# A nanobody on the helices of FlgN

A helical surface poses a mixed chemical problem. Its backbone hydrogen bonds are mostly spent within the helices, so a partner must recognize it largely through side chains, covering the greasy ones while repaying the polar ones for the water they lose. Here the target is the FlgN protein of Mobiluncus, possibly just one domain of it, and the binder is a nanobody of 118 residues.

Target sequence: MGGTEEESAMSLDALSRQLWKQRETLEVMLFKLEEERLITATASSRWLPRATRELEAVIAQAQTIELERSMESEAVAVDLGLPPDASLKEIAAAAEEPWQTLLNQHREALISLTSEIADMSQANQEVLSSLQRATQETLMSMQDTEEVYGEDGGIHVSGTGESTILDTSM

Starting nanobody: QVQLVESGGGLVQAGGSLRLSCAASGSTISLYAMGWYRQAPGKERELVAAIPPKGDITYYADSVKGRFTISRDNAKNTVYLQMNSLKPEDTAVYYCAAKRFFDSWGYWGQGTQVTVSS

Numbering runs sequentially along each chain and follows no antibody scheme. All structures and binding effects here are computed estimates that only experiment could confirm. Each mutant is built from and compared with the reference, the best design so far.

## CDR3 against the helices

The first swap, F101T, replaces a CDR3 phenylalanine that rests on the target's Met29 and Ile117. The mutant comes out far behind in the prediction. The model finds no reliable placement for it, so there are no new contacts to read. Threonine is short and partly polar, and probably cannot cover the hydrophobic surface that the ring does.

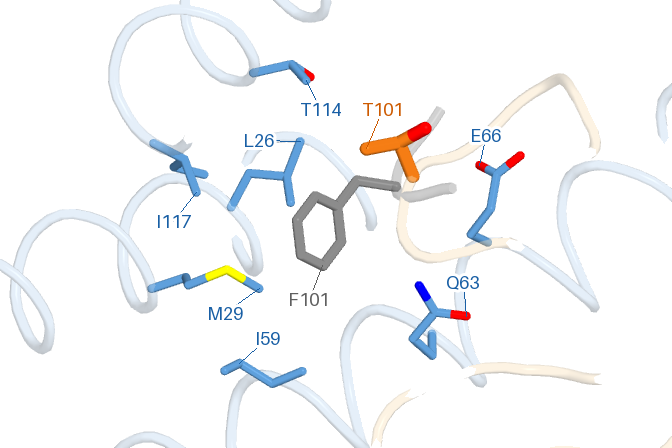
F101T laid onto the earlier pose near Met29 and Ile117, with the old side chain gray, the new one orange and target residues blue. Only one of the repeated predictions is pictured each time, with dashes for its possible hydrogen bonds; some don't hold up in repeat predictions, and the text doesn't count them.

K99E and D103G change CDR3 together. The binder's Lys99 forms a salt bridge with the target's Glu66, though it also lies near the like-charged Arg69, while its Asp103 hydrogen-bonds through the backbone to Glu66 and also bonds to the backbone of Leu88. By the model, this mutant is much less likely to bind, and its position is again uncertain. Glutamate could repel Glu66 and glycine removes a carboxylate, but the two effects cannot be separated.

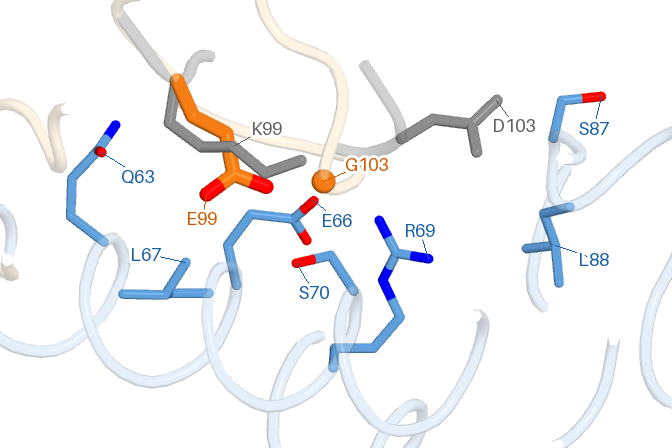
K99E and D103G laid onto the earlier pose, with target Glu66, Arg69 and Leu88.

R100G removes a CDR3 arginine that only grazes the target's Gln63 and Glu66. The result is a better predicted binder and becomes the reference. The pose shifts, the backbone of Gly100 hydrogen-bonds to Gln63, and the binder's Asp103 gains a salt bridge with the target's Arg69. Shedding a long charged side chain, or gaining glycine's backbone freedom, may let the loop settle more snugly.

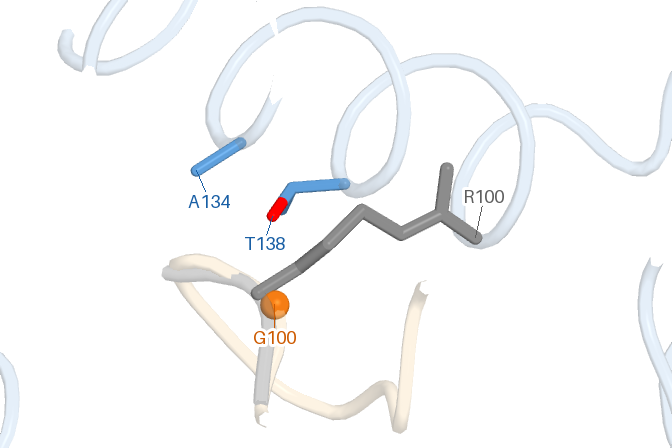
R100G with the old binder laid onto the new pose, near target Ala134 and Thr138.

D103E lengthens the binder's aspartate, which now engages the target's Glu66, Arg69, Ser87 and Leu88. This mutant falls behind in the prediction. In a shifted pose, Glu103 merely brushes Glu66, Glu137, Thr138 and Ser141, and the binder's Ala33 loses its backbone hydrogen bond to Gln63. Since the charge is unchanged, the site appears to need aspartate's exact reach.

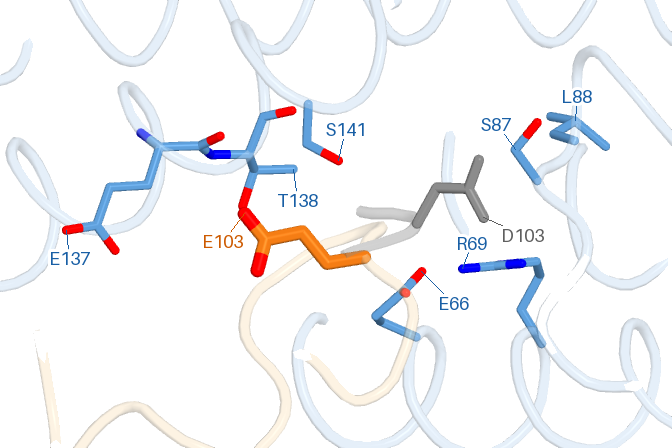
D103E among target Glu66, Arg69, Leu88 and Glu137.

D103R reverses the charge of the same aspartate, the partner of the target's Arg69. It gives a poorer predicted binder. Arg103 keeps only a faint contact with Glu66, and as the pose moves, the binder's Phe101 leaves Leu26 and Ile117. A long cation is presumably ill suited to a place beside another arginine.

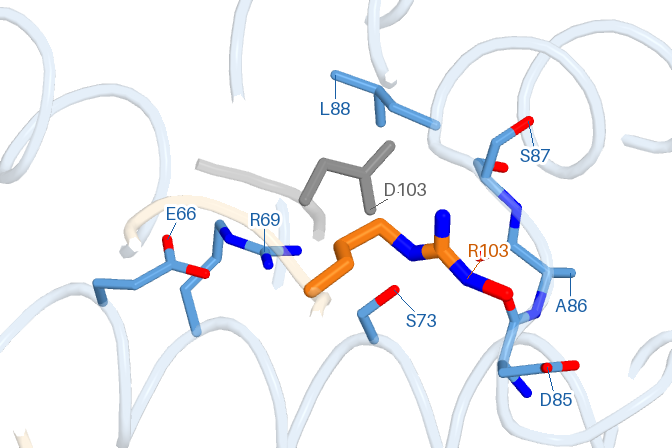
D103R with target Glu66, Arg69, Ser87 and Leu88.

## CDR1 and the central contacts of CDR2 and CDR3

S27V and Y32Q both lie in CDR1. Ser27 has no lasting contact with the target, whereas Tyr32 leans on the target's Ser130 and hydrogen-bonds to its backbone. The double mutant comes out ahead in the prediction and takes over as the reference. Val27 makes no lasting contact either, and Gln32 just skims Gln63. In the adjusted pose, the binder's Pro53 gains contact with Thr64, while its Leu31 and Phe102 lose some packing. These changes do not clearly explain the gain, and neither swap can be credited alone.

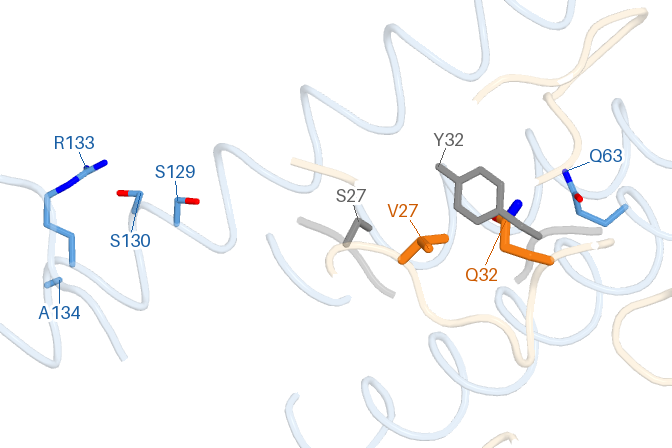
S27V and Y32Q, with target Gln63, Ser130 and Arg133.

F102N puts a small amide in place of the CDR3 ring that lies against the target's Gln22, Arg69, Leu88 and Leu110. The mutant is a far poorer predicted binder. The pose changes, Asn102 ends up against Ser169, and the binder's Gly100 loses its bond to Gln63. Asparagine probably offers the two leucines too little nonpolar surface to hold the loop in place.

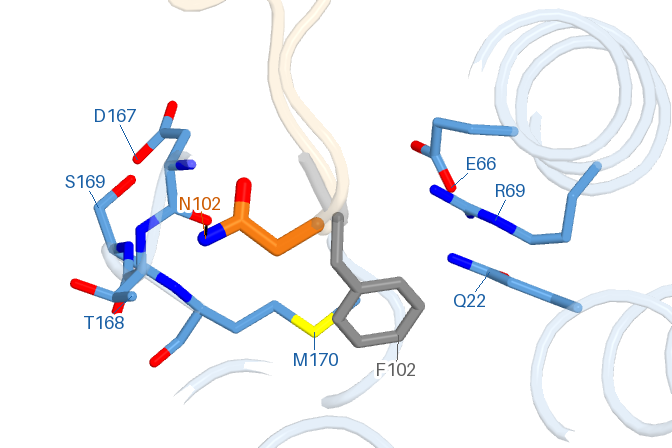
F102N with target Gln22, Arg69 and Ser169.

In CDR2, K54R exchanges a lysine that touches the target's Ala60 for another cation. The prediction is about level, and the reference stays. Arg54 keeps the Ala60 contact and adds a salt bridge with Glu56, while the binder's Pro53 loses Thr64. The lost packing may offset the bridge, or the ion pair may be worth little in competition with water.

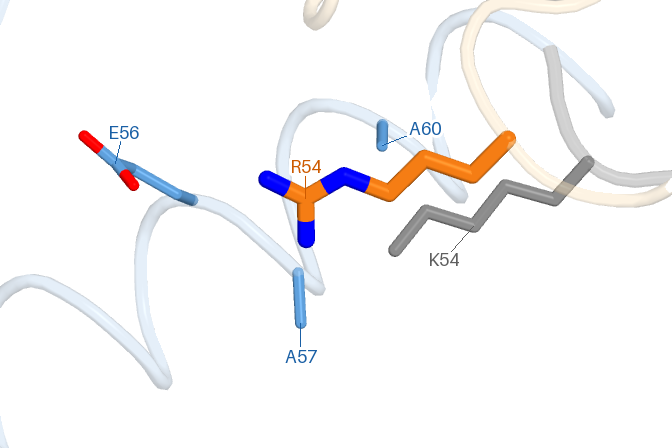
K54R beside target Glu56 and Ala60.

K99F replaces the CDR3 lysine that pairs with the target's Glu66 and, in this reference, makes a backbone hydrogen bond to Gln63. The model rates the mutant far less likely to bind. Phe99 lies against Leu67 but keeps neither polar interaction, and the binder's Pro53, Phe102 and Asp103 each lose some packing. A hydrophobic contact seems a poor exchange for a positive partner to Glu66, which the earlier glutamate at this position also lacks.

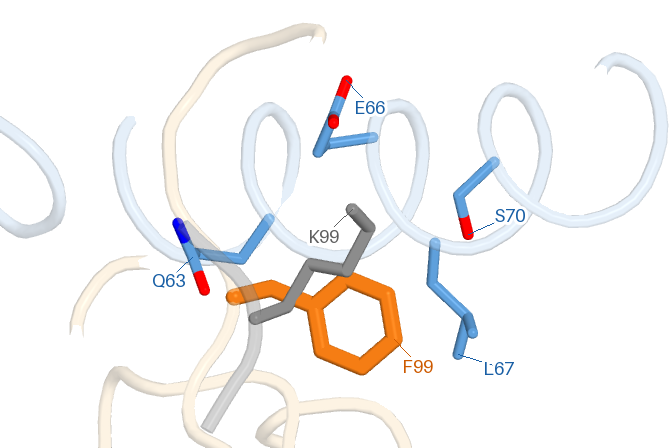
K99F with target Gln63, Glu66 and Leu67.

Back in CDR1, Q32T shortens a glutamine that is in only marginal contact with the target's Gln63. This mutant is more likely to bind, by the model, and is carried forward as the reference. The pose shifts, yet Thr32 touches Gln63 just as lightly. The contacts leave the gain unexplained, although a compact, branched side chain might help organize the loop.

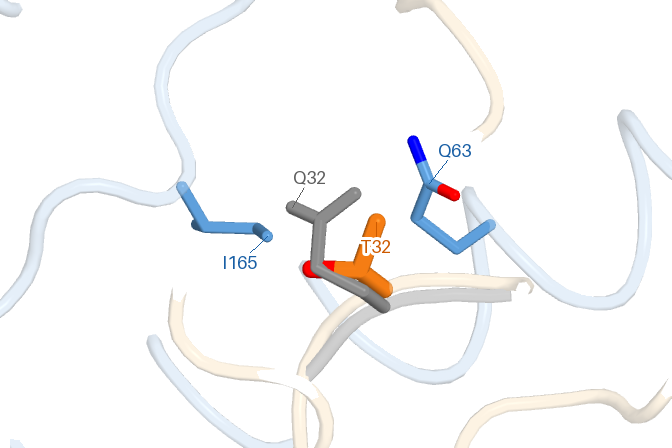
Q32T with target Gln63 and Ile165.

## CDR3 beside Gln63 and Arg69

D103S trades the binder's carboxylate, with its salt bridge to the target's Arg69 and its bond to the Leu88 backbone, for a hydroxyl. The mutant comes out behind in the prediction. Ser103 sits against Thr138 in an altered pose, and the binder's Phe101 slips off Leu26, Thr114 and Ile117. Taken with the glutamate and arginine mutants, this suggests that both shortness and negative charge matter here.

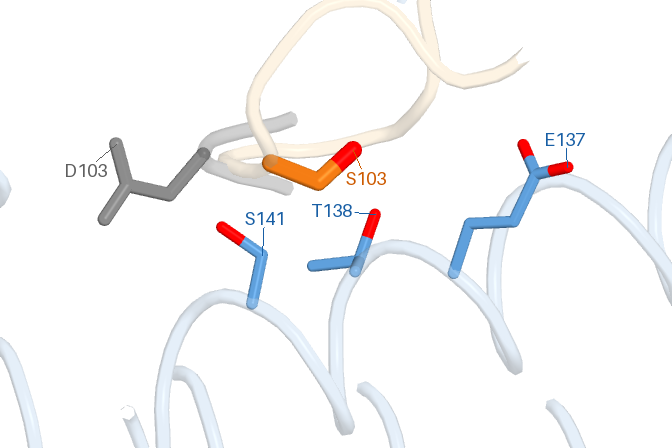
D103S with the old binder laid onto the new pose, near target Glu137, Thr138 and Ser141.

G100K adds a long cation to the CDR3 glycine whose backbone bonds to the target's Gln63. A much poorer predicted binder results. Lys100 forms a salt bridge with Asp144, but in a displaced pose where the binder's Phe101 loses Thr114 and Ile117 and its Phe102 loses Leu88. The new ion pair apparently cannot make up for unseating the rings.

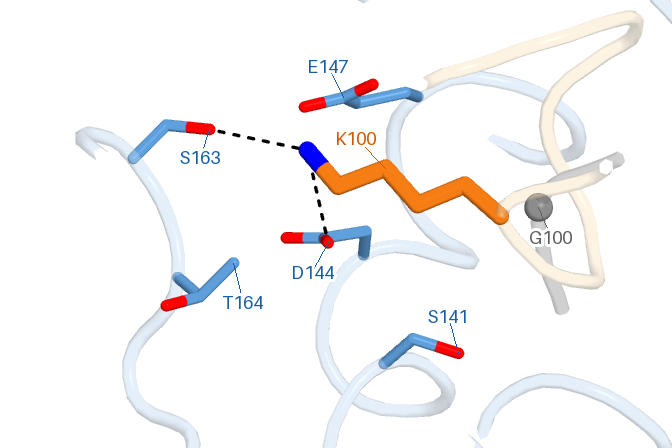
G100K with the old binder laid onto the new pose, near target Ser141, Asp144 and Glu147.

G100R returns the original arginine in place of that glycine, still bonded to the target's Gln63 in the reference. The mutant lands far behind in the prediction. Arg100 hardly reaches Glu66, the pose moves, and both rings again lose contacts, Phe101 with Ile117 and Phe102 with Leu88. Long basic side chains seem incompatible with the loop's preferred seating, though bulk, charge and backbone freedom cannot be told apart.

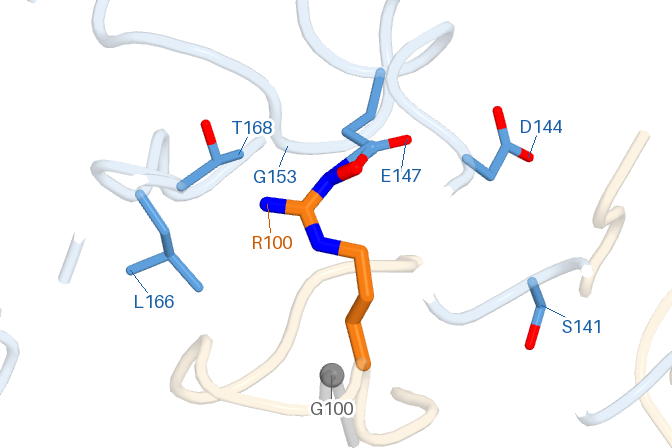
G100R with the old binder laid onto the new pose, near target Ser141, Asp144 and Glu147.

## Rings in and around the interface

G26F places a ring on a CDR1 glycine that has no regular contact with the target. The mutant is about as likely to bind as the reference, by the model, and is not kept. The pose shifts, but Phe26 only brushes the target's Arg133, probably burying too little surface to matter.

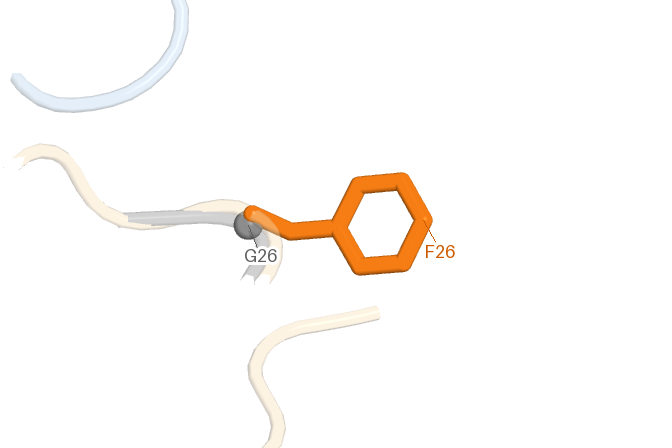
G26F with the old binder laid onto the new pose, where no target residue is close enough to be drawn.

F102Y adds a hydroxyl to the CDR3 ring that now rests on the target's Gln22, Leu88 and Leu110. It is a poorer predicted binder. Tyr102 keeps both leucines, reaches Ile111 and hydrogen-bonds to Arg107, but the binder's neighboring Phe101 loses Thr114 and Ile117. The two rings seem to fit as a pair, so that accommodating the hydroxyl on one disturbs the other.

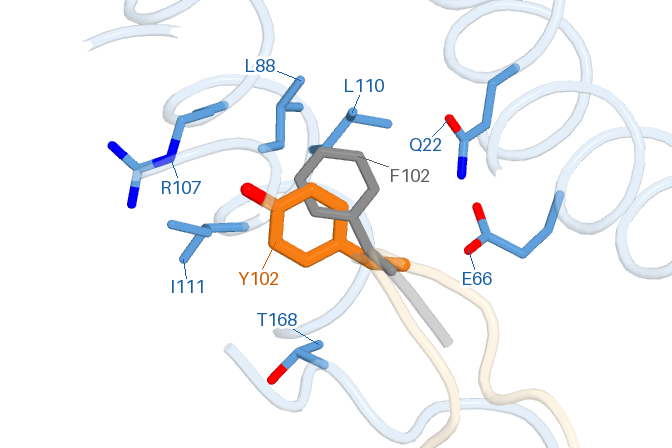
F102Y with target Leu88, Arg107, Leu110 and Ile111.

P53A opens the ring of a CDR2 proline that lies against the target's Ala60, Gln63 and Thr64. The model finds this mutant far less likely to bind and cannot place it with confidence. Alanine offers less surface and frees a backbone that proline restrains, and either loss could be responsible.

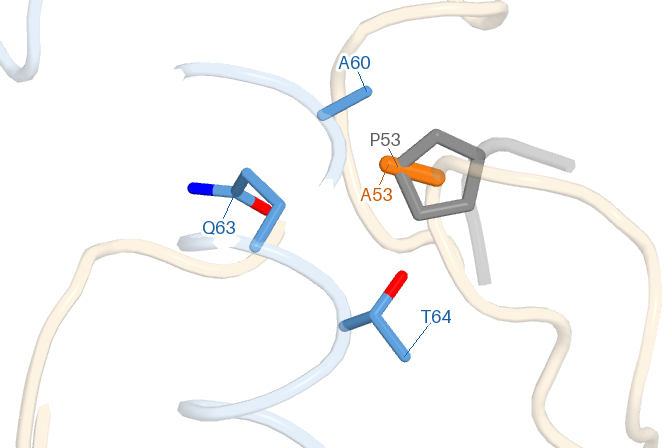
P53A laid onto the earlier pose, with target Ala60, Gln63 and Thr64.

Y107F removes the hydroxyl from a CDR3 tyrosine that makes no consistent contact with the target. The mutant comes out roughly even in the prediction, leaving the reference unchanged. Phe107 settles against the target's Ala134 and Glu137, but these peripheral contacts appear to add little.

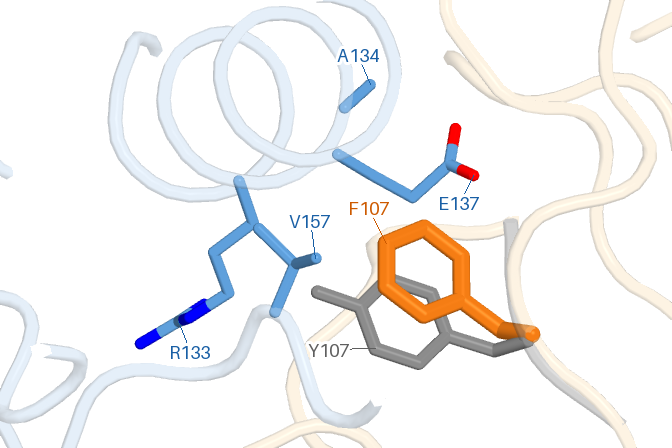
Y107F with the old binder laid onto the new pose, near target Ala134 and Glu137.

## The interface as a whole

The best design carries S27V, Y32T (reached by way of glutamine) and R100G. It is a far better predicted binder than the starting nanobody, and its interface is modelled with confidence.

Final nanobody: QVQLVESGGGLVQAGGSLRLSCAASGVTISLTAMGWYRQAPGKERELVAAIPPKGDITYYADSVKGRFTISRDNAKNTVYLQMNSLKPEDTAVYYCAAKGFFDSWGYWGQGTQVTVSS

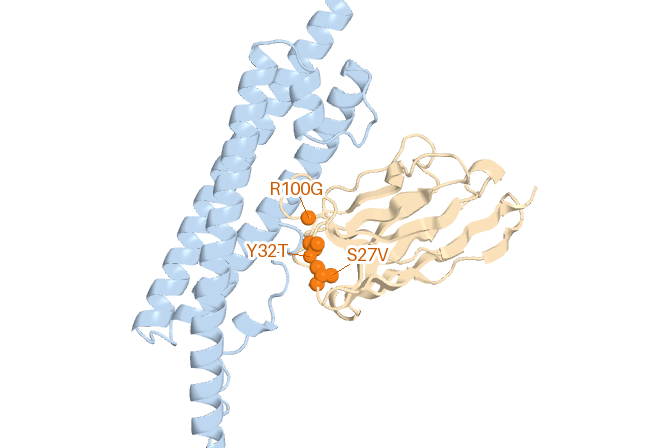
The final complex, with the target pale blue, the binder pale orange and the side chains that differ from the start as orange spheres.

The predictions favor two plain aromatic rings in CDR3: Phe101 on the target's Leu26, Met29, Thr114 and Ile117, and Phe102 on its Gln22, Leu88 and Leu110. Beside them they favor a cation, Lys99, for the target's Glu66, and a short acid, Asp103, for its Arg69 and the Leu88 backbone. Glycine is preferred at binder position 100, where the backbone meets Gln63, and proline at 53, against Ala60, Gln63 and Thr64. Threonine is favored over glutamine at 32, for reasons the contacts do not reveal. The binder's Ala33, Leu47, Ala50, Pro52, Tyr59 and Trp105 cover the target's stretch from Gln63 to Met71, though no swap tests them.

The predictions argue against small polar replacements for either phenylalanine, a hydroxyl on ring 102, long cations at 100, and changes to the charge at 99 or to the charge or length at 103. They give no clear reward for extra contacts from positions 26, 54 or 107, and a new salt bridge or hydrogen bond does not pay when it comes at the cost of the central hydrophobic packing.